Engineer: The target is aminoglycoside N(6')-acetyltransferase type 1 from Alphaproteobacteria, and the design is an 86-residue minibinder.

Target sequence: MSASERYTFREVTPADLPLLAEWQLRPHVRKWWDTAEPFTAQKLKDTRVKRWIVETTQRPFAYLQDYSVHGWEDHHFFSLPKGSRGIDQYIGEADMTGKGHGPAFIAQHLKALFEAGVPVVATDPHPDNTRAISAYKKAGFEVFGSSQATQWGLILPMKVSSSS

Starting binder: GISRQDRRDIERIIRLMRELLASIGKKSRRVRRIYREIVRLIGQVQYVFAGHRRAARYMRLFVRGTLTVPQMRDLIRIQERFLRRQ

This is the structural model for those sequences.
Amino acid sequence: MSASERYTFREVTPADLPLLAEWQLRPHVRKWWDTAEPFTAQKLKDTRVKRWIVETTQRPFAYLQDYSVHGWEDHHFFSLPKGSRGIDQYIGEADMTGKGHGPAFIAQHLKALFEAGVPVVATDPHPDNTRAISAYKKAGFEVFGSSQATQWGLILPMKVSSSS
Amino acid sequence: GISRQDRRDIERIIRLMRELLASIGKKSRRVRRIYREIVRLIGQVQYVFAGHRRAARYMRLFVRGTLTVPQMRDLIRIQERFLRRQ
Repeated sequence: MSASERYTFREVTPADLPLLAEWQLRPHVRKWWDTAEPFTAQKLKDTRVKRWIVETTQRPFAYLQDYSVHGWEDHHFFSLPKGSRGIDQYIGEADMTGKGHGPAFIAQHLKALFEAGVPVVATDPHPDNTRAISAYKKAGFEVFGSSQATQWGLILPMKVSSSS
Repeated sequence: GISRQDRRDIERIIRLMRELLASIGKKSRRVRRIYREIVRLIGQVQYVFAGHRRAARYMRLFVRGTLTVPQMRDLIRIQERFLRRQ
């Protein structure tokens, strides 16, 4: 039924920055998570974003962030209900890809967000990122608009509500 | 006719929109810079398209972040045709 104890979500600290930098240089991550600046300690102070290292009992393997969609007044998800959150994620360890971990840890975190009272969770993968889109669909997300151009790039809007 | 500056601005919008369409990165500082520059240039040239109802609508949708990919391709084609007729 629930995957709530399959993964540990621990908050990112500055000690994690070398790991995140290494993951973000890897081709399978860099393809979709390409930023001009390295992930920095200053970014960790932005309270609009909660940042997590996702671990099995054996190792850290993925990064997930959830953020207030109302933290930016011009955000393409700003019209979602108050308290709604967006998510972004990647699997940093290549040998953990393609094994069902993506849908599973996404679903585990969705459960935690809904239990905390979040009404809607949204995500905005690049429309060509078919692997991420498939993982989000398996976790219960559905497309709710056409792909569109935003200040964050080309996105496919997907969401899931707490009552689904 | 349009001014030389308006022509250069429209040409730059076309080039930047194509660059945005080719982007695969998300939450990139480069992508945000491209998007904001297109918005700025639209502000400079939107008067040129006041009589072109579809282009004007697409430019407003781009500024709002709601222009779809097919609409953006259409807007590129509209601008290219406009420049050829100048």

Where does the binder sit?

Analyst: It covers a site made largely of target loops, including the region around W32, the acidic D88 and D124, and the stretch from S146 to I155. All structures and binding effects here are computed predictions, not experimental measurements.

Engineer: The first candidate changes the binder's L to A at position 20. How does it fare?

Analyst: It ranks lower than the start. L20, in helix 1, grazes target A149 and L154, while alanine only brushes L154. The larger nonpolar side chain may help support this edge of the interface.

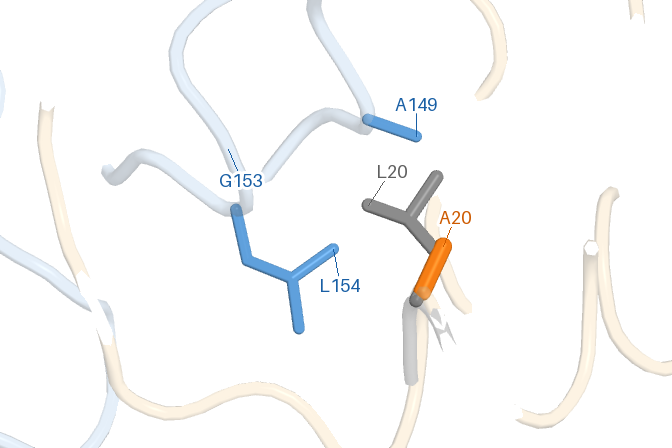
L to A at position 20, with the old side chain gray, the new one orange, and target A149, G153 and L154 blue. Each close-up shows one of several predicted models, with close polar atoms joined by dashes; the text counts only contacts that most of the models share.

Engineer: What about L to N at position 20 with L to V at position 21?

Analyst: Predicted affinity decreases sharply. Both leucines lightly touch target L154, and without them the binder has no reliable placement. Losing nonpolar bulk may disturb helix 1, but the edits' effects cannot be separated.

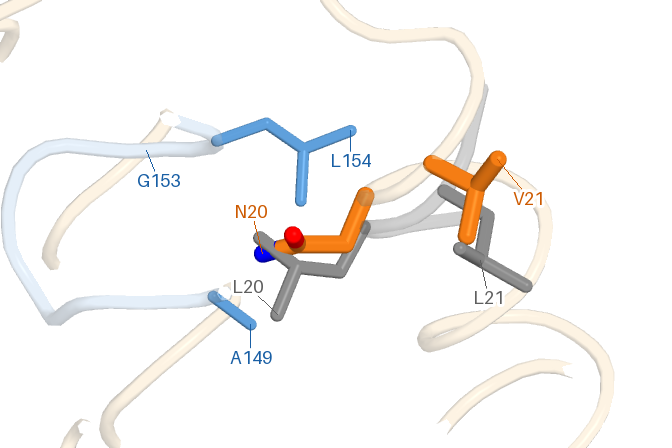
L to N at position 20 and L to V at position 21, beside target A149, G153 and L154.

Engineer: And L to F at position 67 with V to Q at position 69?

Analyst: This candidate ranks far lower than the start. L67 and V69 form backbone hydrogen bonds with target A149 and S147, respectively. The new pose is too uncertain to show what becomes of those bonds.

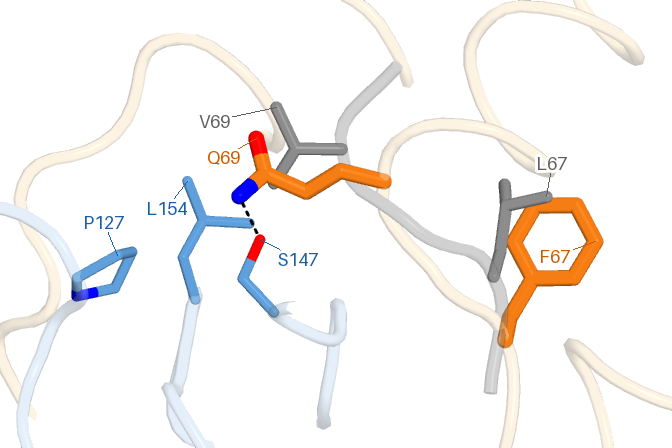
L to F at position 67 and V to Q at position 69, with target P127, S147 and L154.

Engineer: What does V to S at position 69 do alone?

Analyst: Predicted affinity decreases. Serine keeps the backbone bond to target S147 but trades valine's packing for another hydrogen bond. Nonpolar contact seems more valuable here, even though binder L21 and S28 gain contacts.

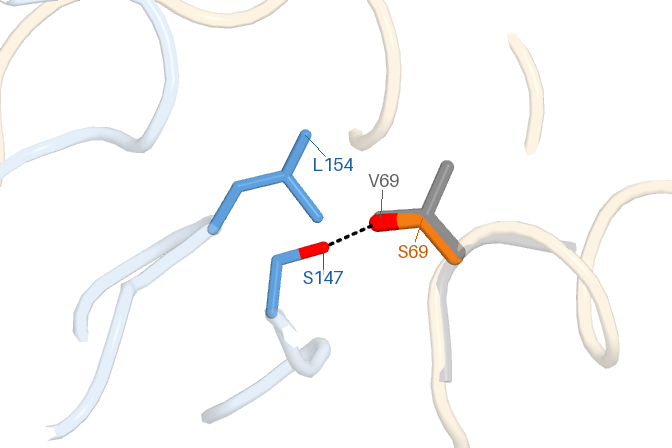
V to S at position 69, with target S147 and L154.

Engineer: How about T to N at position 66?

Analyst: The ranking is about the same, so the start remains the best design so far. Both small polar residues only skim target Q148 and A149.

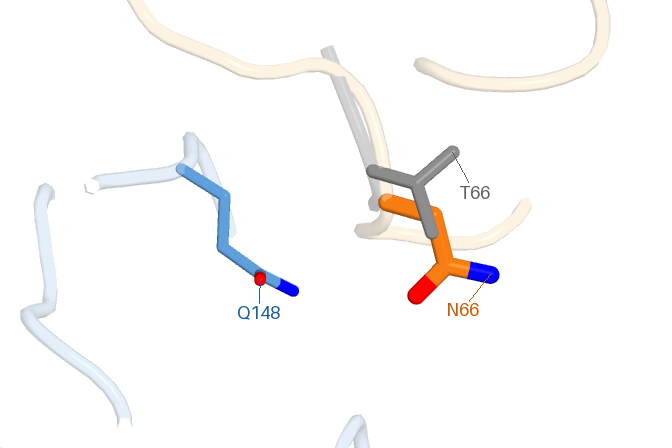
T to N at position 66, beside target Q148.

Engineer: Next come I to P at position 24 and K to R at position 26.

Analyst: Predicted affinity increases, and both loop edits carry forward. Proline keeps isoleucine's contact with target W32 but loses K31. Arginine retains lysine's salt bridges to target D88 and D124 and its bond to the D124 backbone, while its packing shifts from D124 to P125 and H126. Binder F62 also meets target A149. Proline may stiffen the loop, and arginine's broad charged tip suits the acids, but neither edit is isolated.

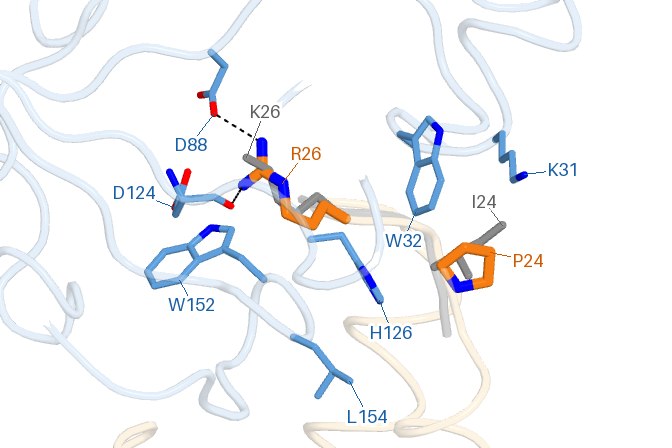
I to P at position 24 and K to R at position 26, with target K31, W32, D88, D124 and H126.

Engineer: On that design, what does R to L at position 29 do?

Analyst: Predicted affinity holds about steady, and arginine stays. Leucine still rests against target E37 but cannot form the salt bridge, suggesting that this helix 2 charge adds little on balance.

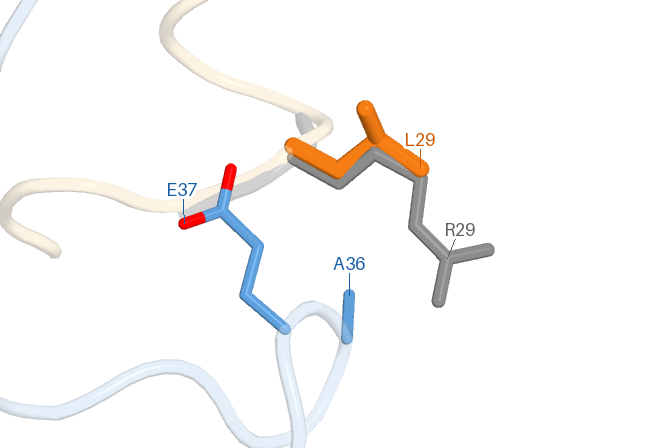
R to L at position 29, near target A36 and E37.

Engineer: And L to F at position 20 with L to I at position 67?

Analyst: The pair ranks about level and is not kept. Phenylalanine presses more fully against target A149, G153 and L154, and isoleucine preserves the backbone bond to A149. Binder L21 gains packing while F62, V69 and M72 lose some, so the changes may cancel.

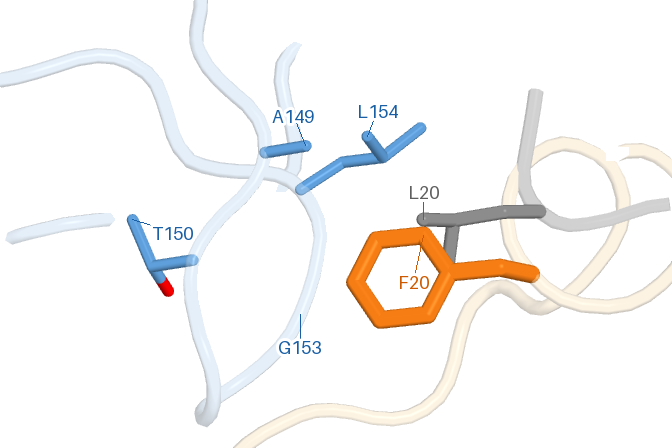
L to F at position 20, with target A149, T150, G153 and L154.

Engineer: What about H to N at position 52?

Analyst: There is no real change in rank, so histidine stays. Neither residue makes a lasting target contact from this loop.

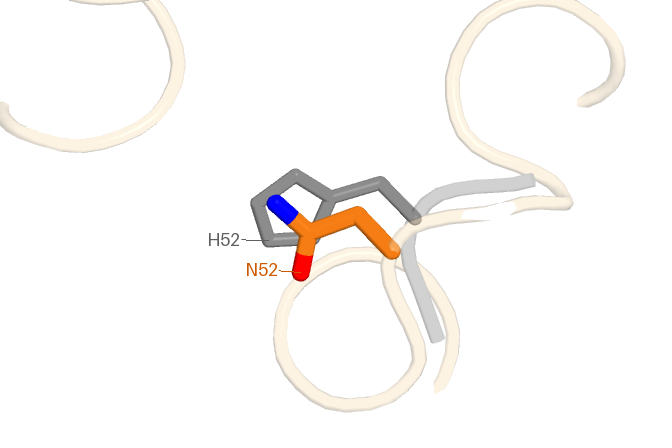
H to N at position 52, with no target residue near enough to draw.

Engineer: How does Y to L at position 35 fare?

Analyst: It ranks far lower than the best design so far. Y35, in helix 2, lies against target T150 and Q151, whereas the leucine variant has no dependable pose. The broad ring may provide a surface that leucine cannot match.

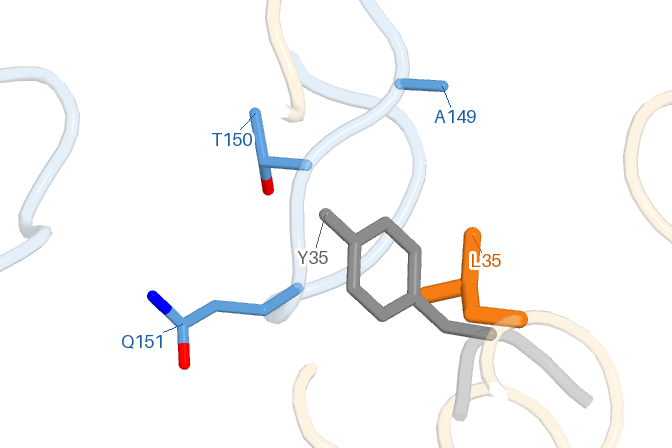
Y to L at position 35, with target A149, T150 and Q151.

Engineer: And P to K at position 24?

Analyst: This ranks higher and becomes the best design so far. Like proline, lysine contacts target W32, but it also forms a salt bridge with D128. Its long carbon chain and positive tip plausibly serve both neighbours.

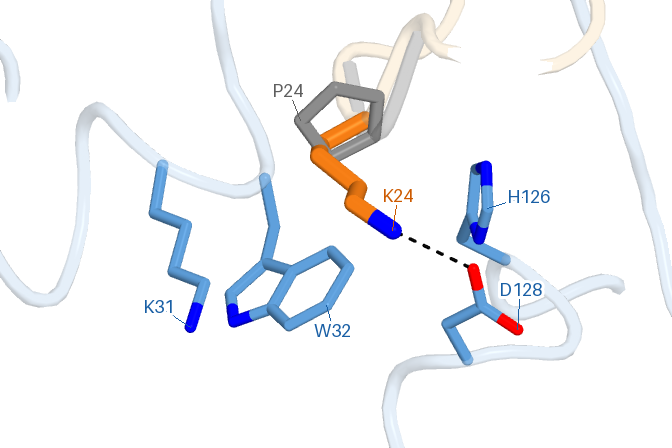
P to K at position 24, with target K31, W32, H126 and D128.

Engineer: Next are L to N at position 20 and Y to E at position 35.

Analyst: Predicted affinity decreases steeply. L20's light contacts and Y35's packing around target A149 to L154 give way to an uncertain pose. Polar replacements probably suit this patch poorly, though either edit could be responsible.

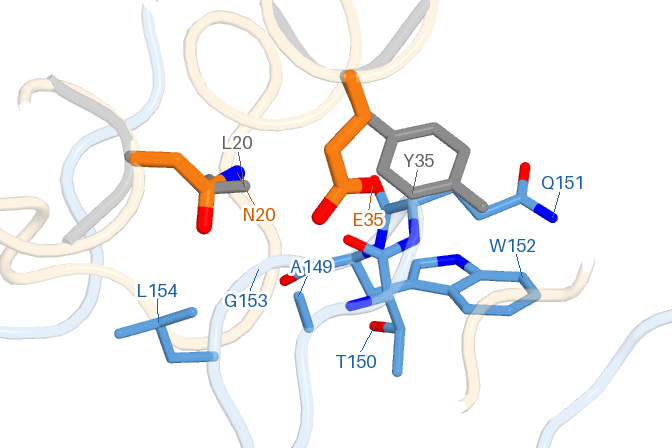
L to N at position 20 and Y to E at position 35, overlaid on the earlier design's pose, with target A149 through L154.

Engineer: What does G to I at position 25 do?

Analyst: Predicted affinity increases, and the edit is kept. Glycine hardly reaches target K31 and W32, while isoleucine nestles against W32, W33 and D34. A nonpolar side chain likely fills unused space by the tryptophans. Binder K27 also gains a hydrogen bond to target Y67.

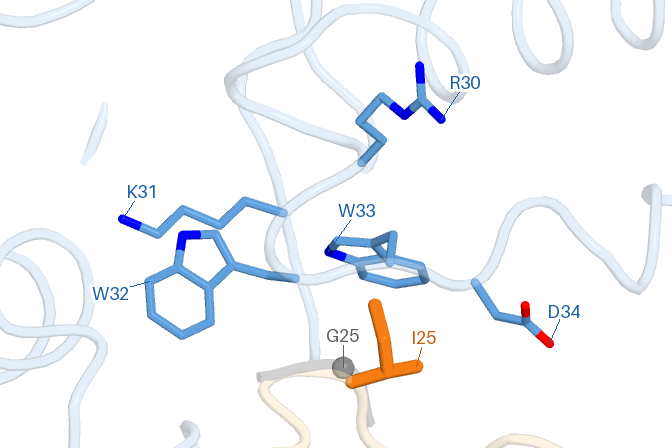
G to I at position 25, with target R30 through D34.

Engineer: How about K to H at position 24 with T to S at position 68?

Analyst: They rank about even with the best design so far, and neither is adopted. Histidine adds packing against target K31 and H126 but replaces the D128 salt bridge with a hydrogen bond. Serine loosens threonine's contact with target S146. Gains and losses may balance.

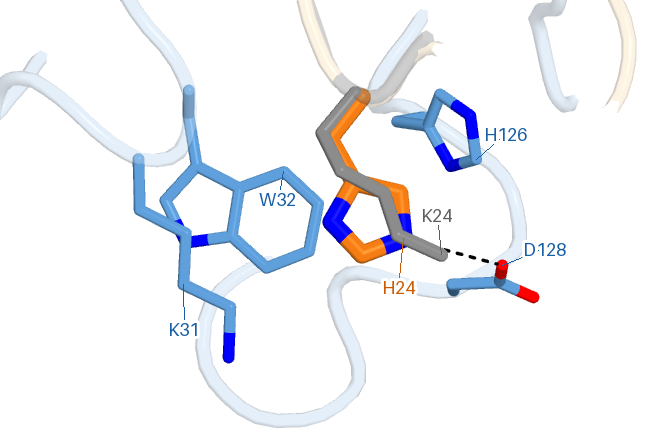
K to H at position 24, with target K31, W32, H126 and D128.

Engineer: And R to K at position 30 with L to T at position 67?

Analyst: That candidate ranks lower. Lysine loses arginine's faint contact with target E37, and threonine keeps the backbone bond to A149. Nearby packing shifts, and binder G65 loses its hydrogen bond to target Q148. That loss may matter, but neither edit can be singled out.

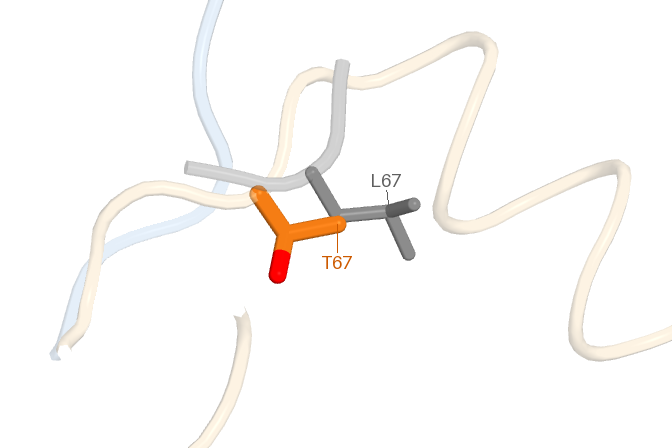
L to T at position 67, with no target residue near enough to draw.

Engineer: What about L to F at position 67 alone?

Analyst: Predicted affinity decreases. The backbone bond to target A149 survives, and binder L21 and R26 gain contacts, but G65 again loses its bond to target Q148. The side chain's shape at position 67 may help set the loop's conformation.

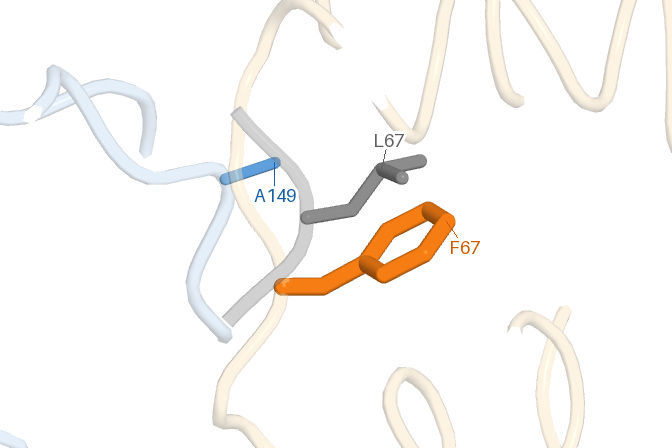
L to F at position 67, beside target A149.

Engineer: And G to L at position 65?

Analyst: It ranks lower. Glycine's backbone bond to target Q148 disappears, and leucine finds no stable contact. Binder T66 and R32 gain hydrogen bonds, while K27 loses its bond to target Y67. Glycine may allow a turn that leucine resists.

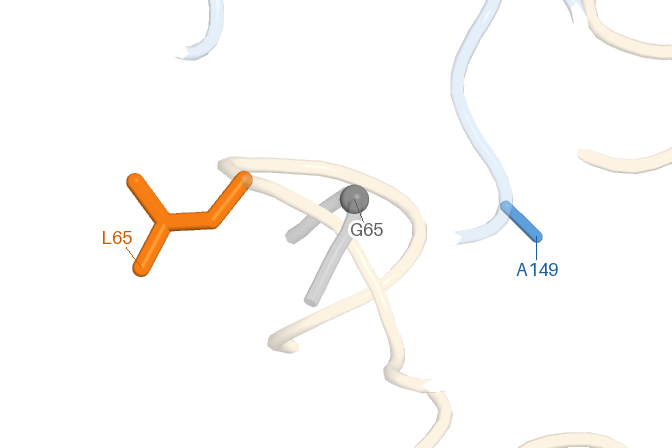
G to L at position 65, beside target A149.

Engineer: How does L to F at position 20 fare alone?

Analyst: Predicted affinity is essentially unchanged, so leucine stays. The ring turns glancing contacts with target A149, G153 and L154 into packing, but binder M72 loses contact with A149, perhaps offsetting the gain.

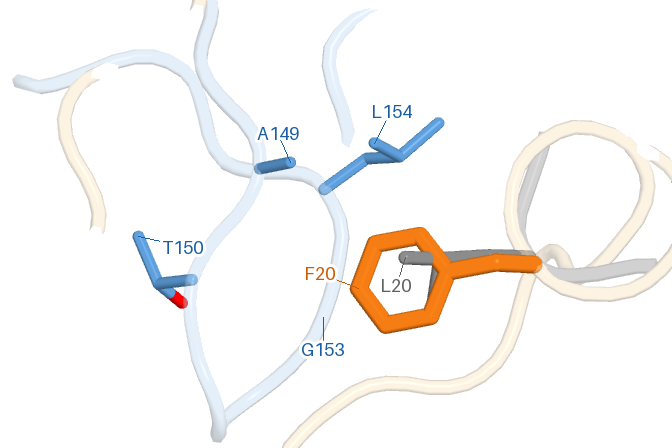
L to F at position 20, with target A149, T150, G153 and L154.

Engineer: Which design is best overall?

Analyst: The one carrying I to K at position 24, G to I at position 25 and K to R at position 26. It ranks far higher than the start, with a confidently predicted interface.

Final binder: GISRQDRRDIERIIRLMRELLASKIRKSRRVRRIYREIVRLIGQVQYVFAGHRRAARYMRLFVRGTLTVPQMRDLIRIQERFLRRQ

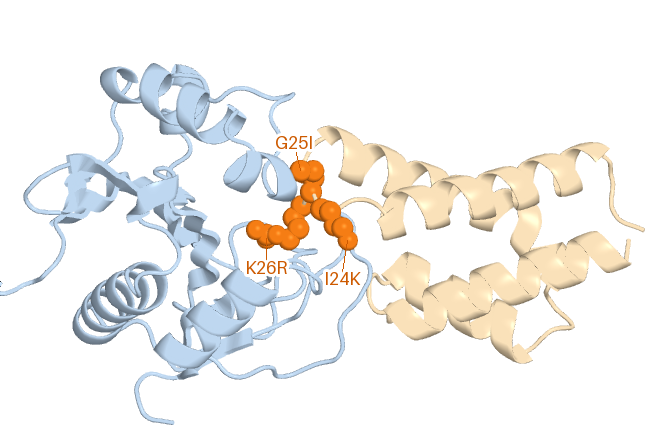
The whole final complex, with the target pale blue, the binder pale orange and side chains that differ from the start as orange spheres.

Engineer: What does this target want from a binder?

Analyst: The predictions favor a loop combining positive charge with nonpolar packing. Binder K24 reaches target W32 and D128, I25 lies against W32 through D34, and R26 and K27 pair with target D88 and D124.

Along target S146 to L154, they favor binder Y35's aromatic ring, a sizeable nonpolar residue such as L or F at position 20, and backbone hydrogen bonds from G65, L67 and V69. Side chains matter even there, with glycine preferred at 65 and branched nonpolar residues at 67 and 69. Positions 29, 52 and 66 tolerate the replacements tried.

The predictions argue against shrinking position 20, removing the ring at 35, adding bulk at 65, placing phenylalanine at 67 or making 69 polar.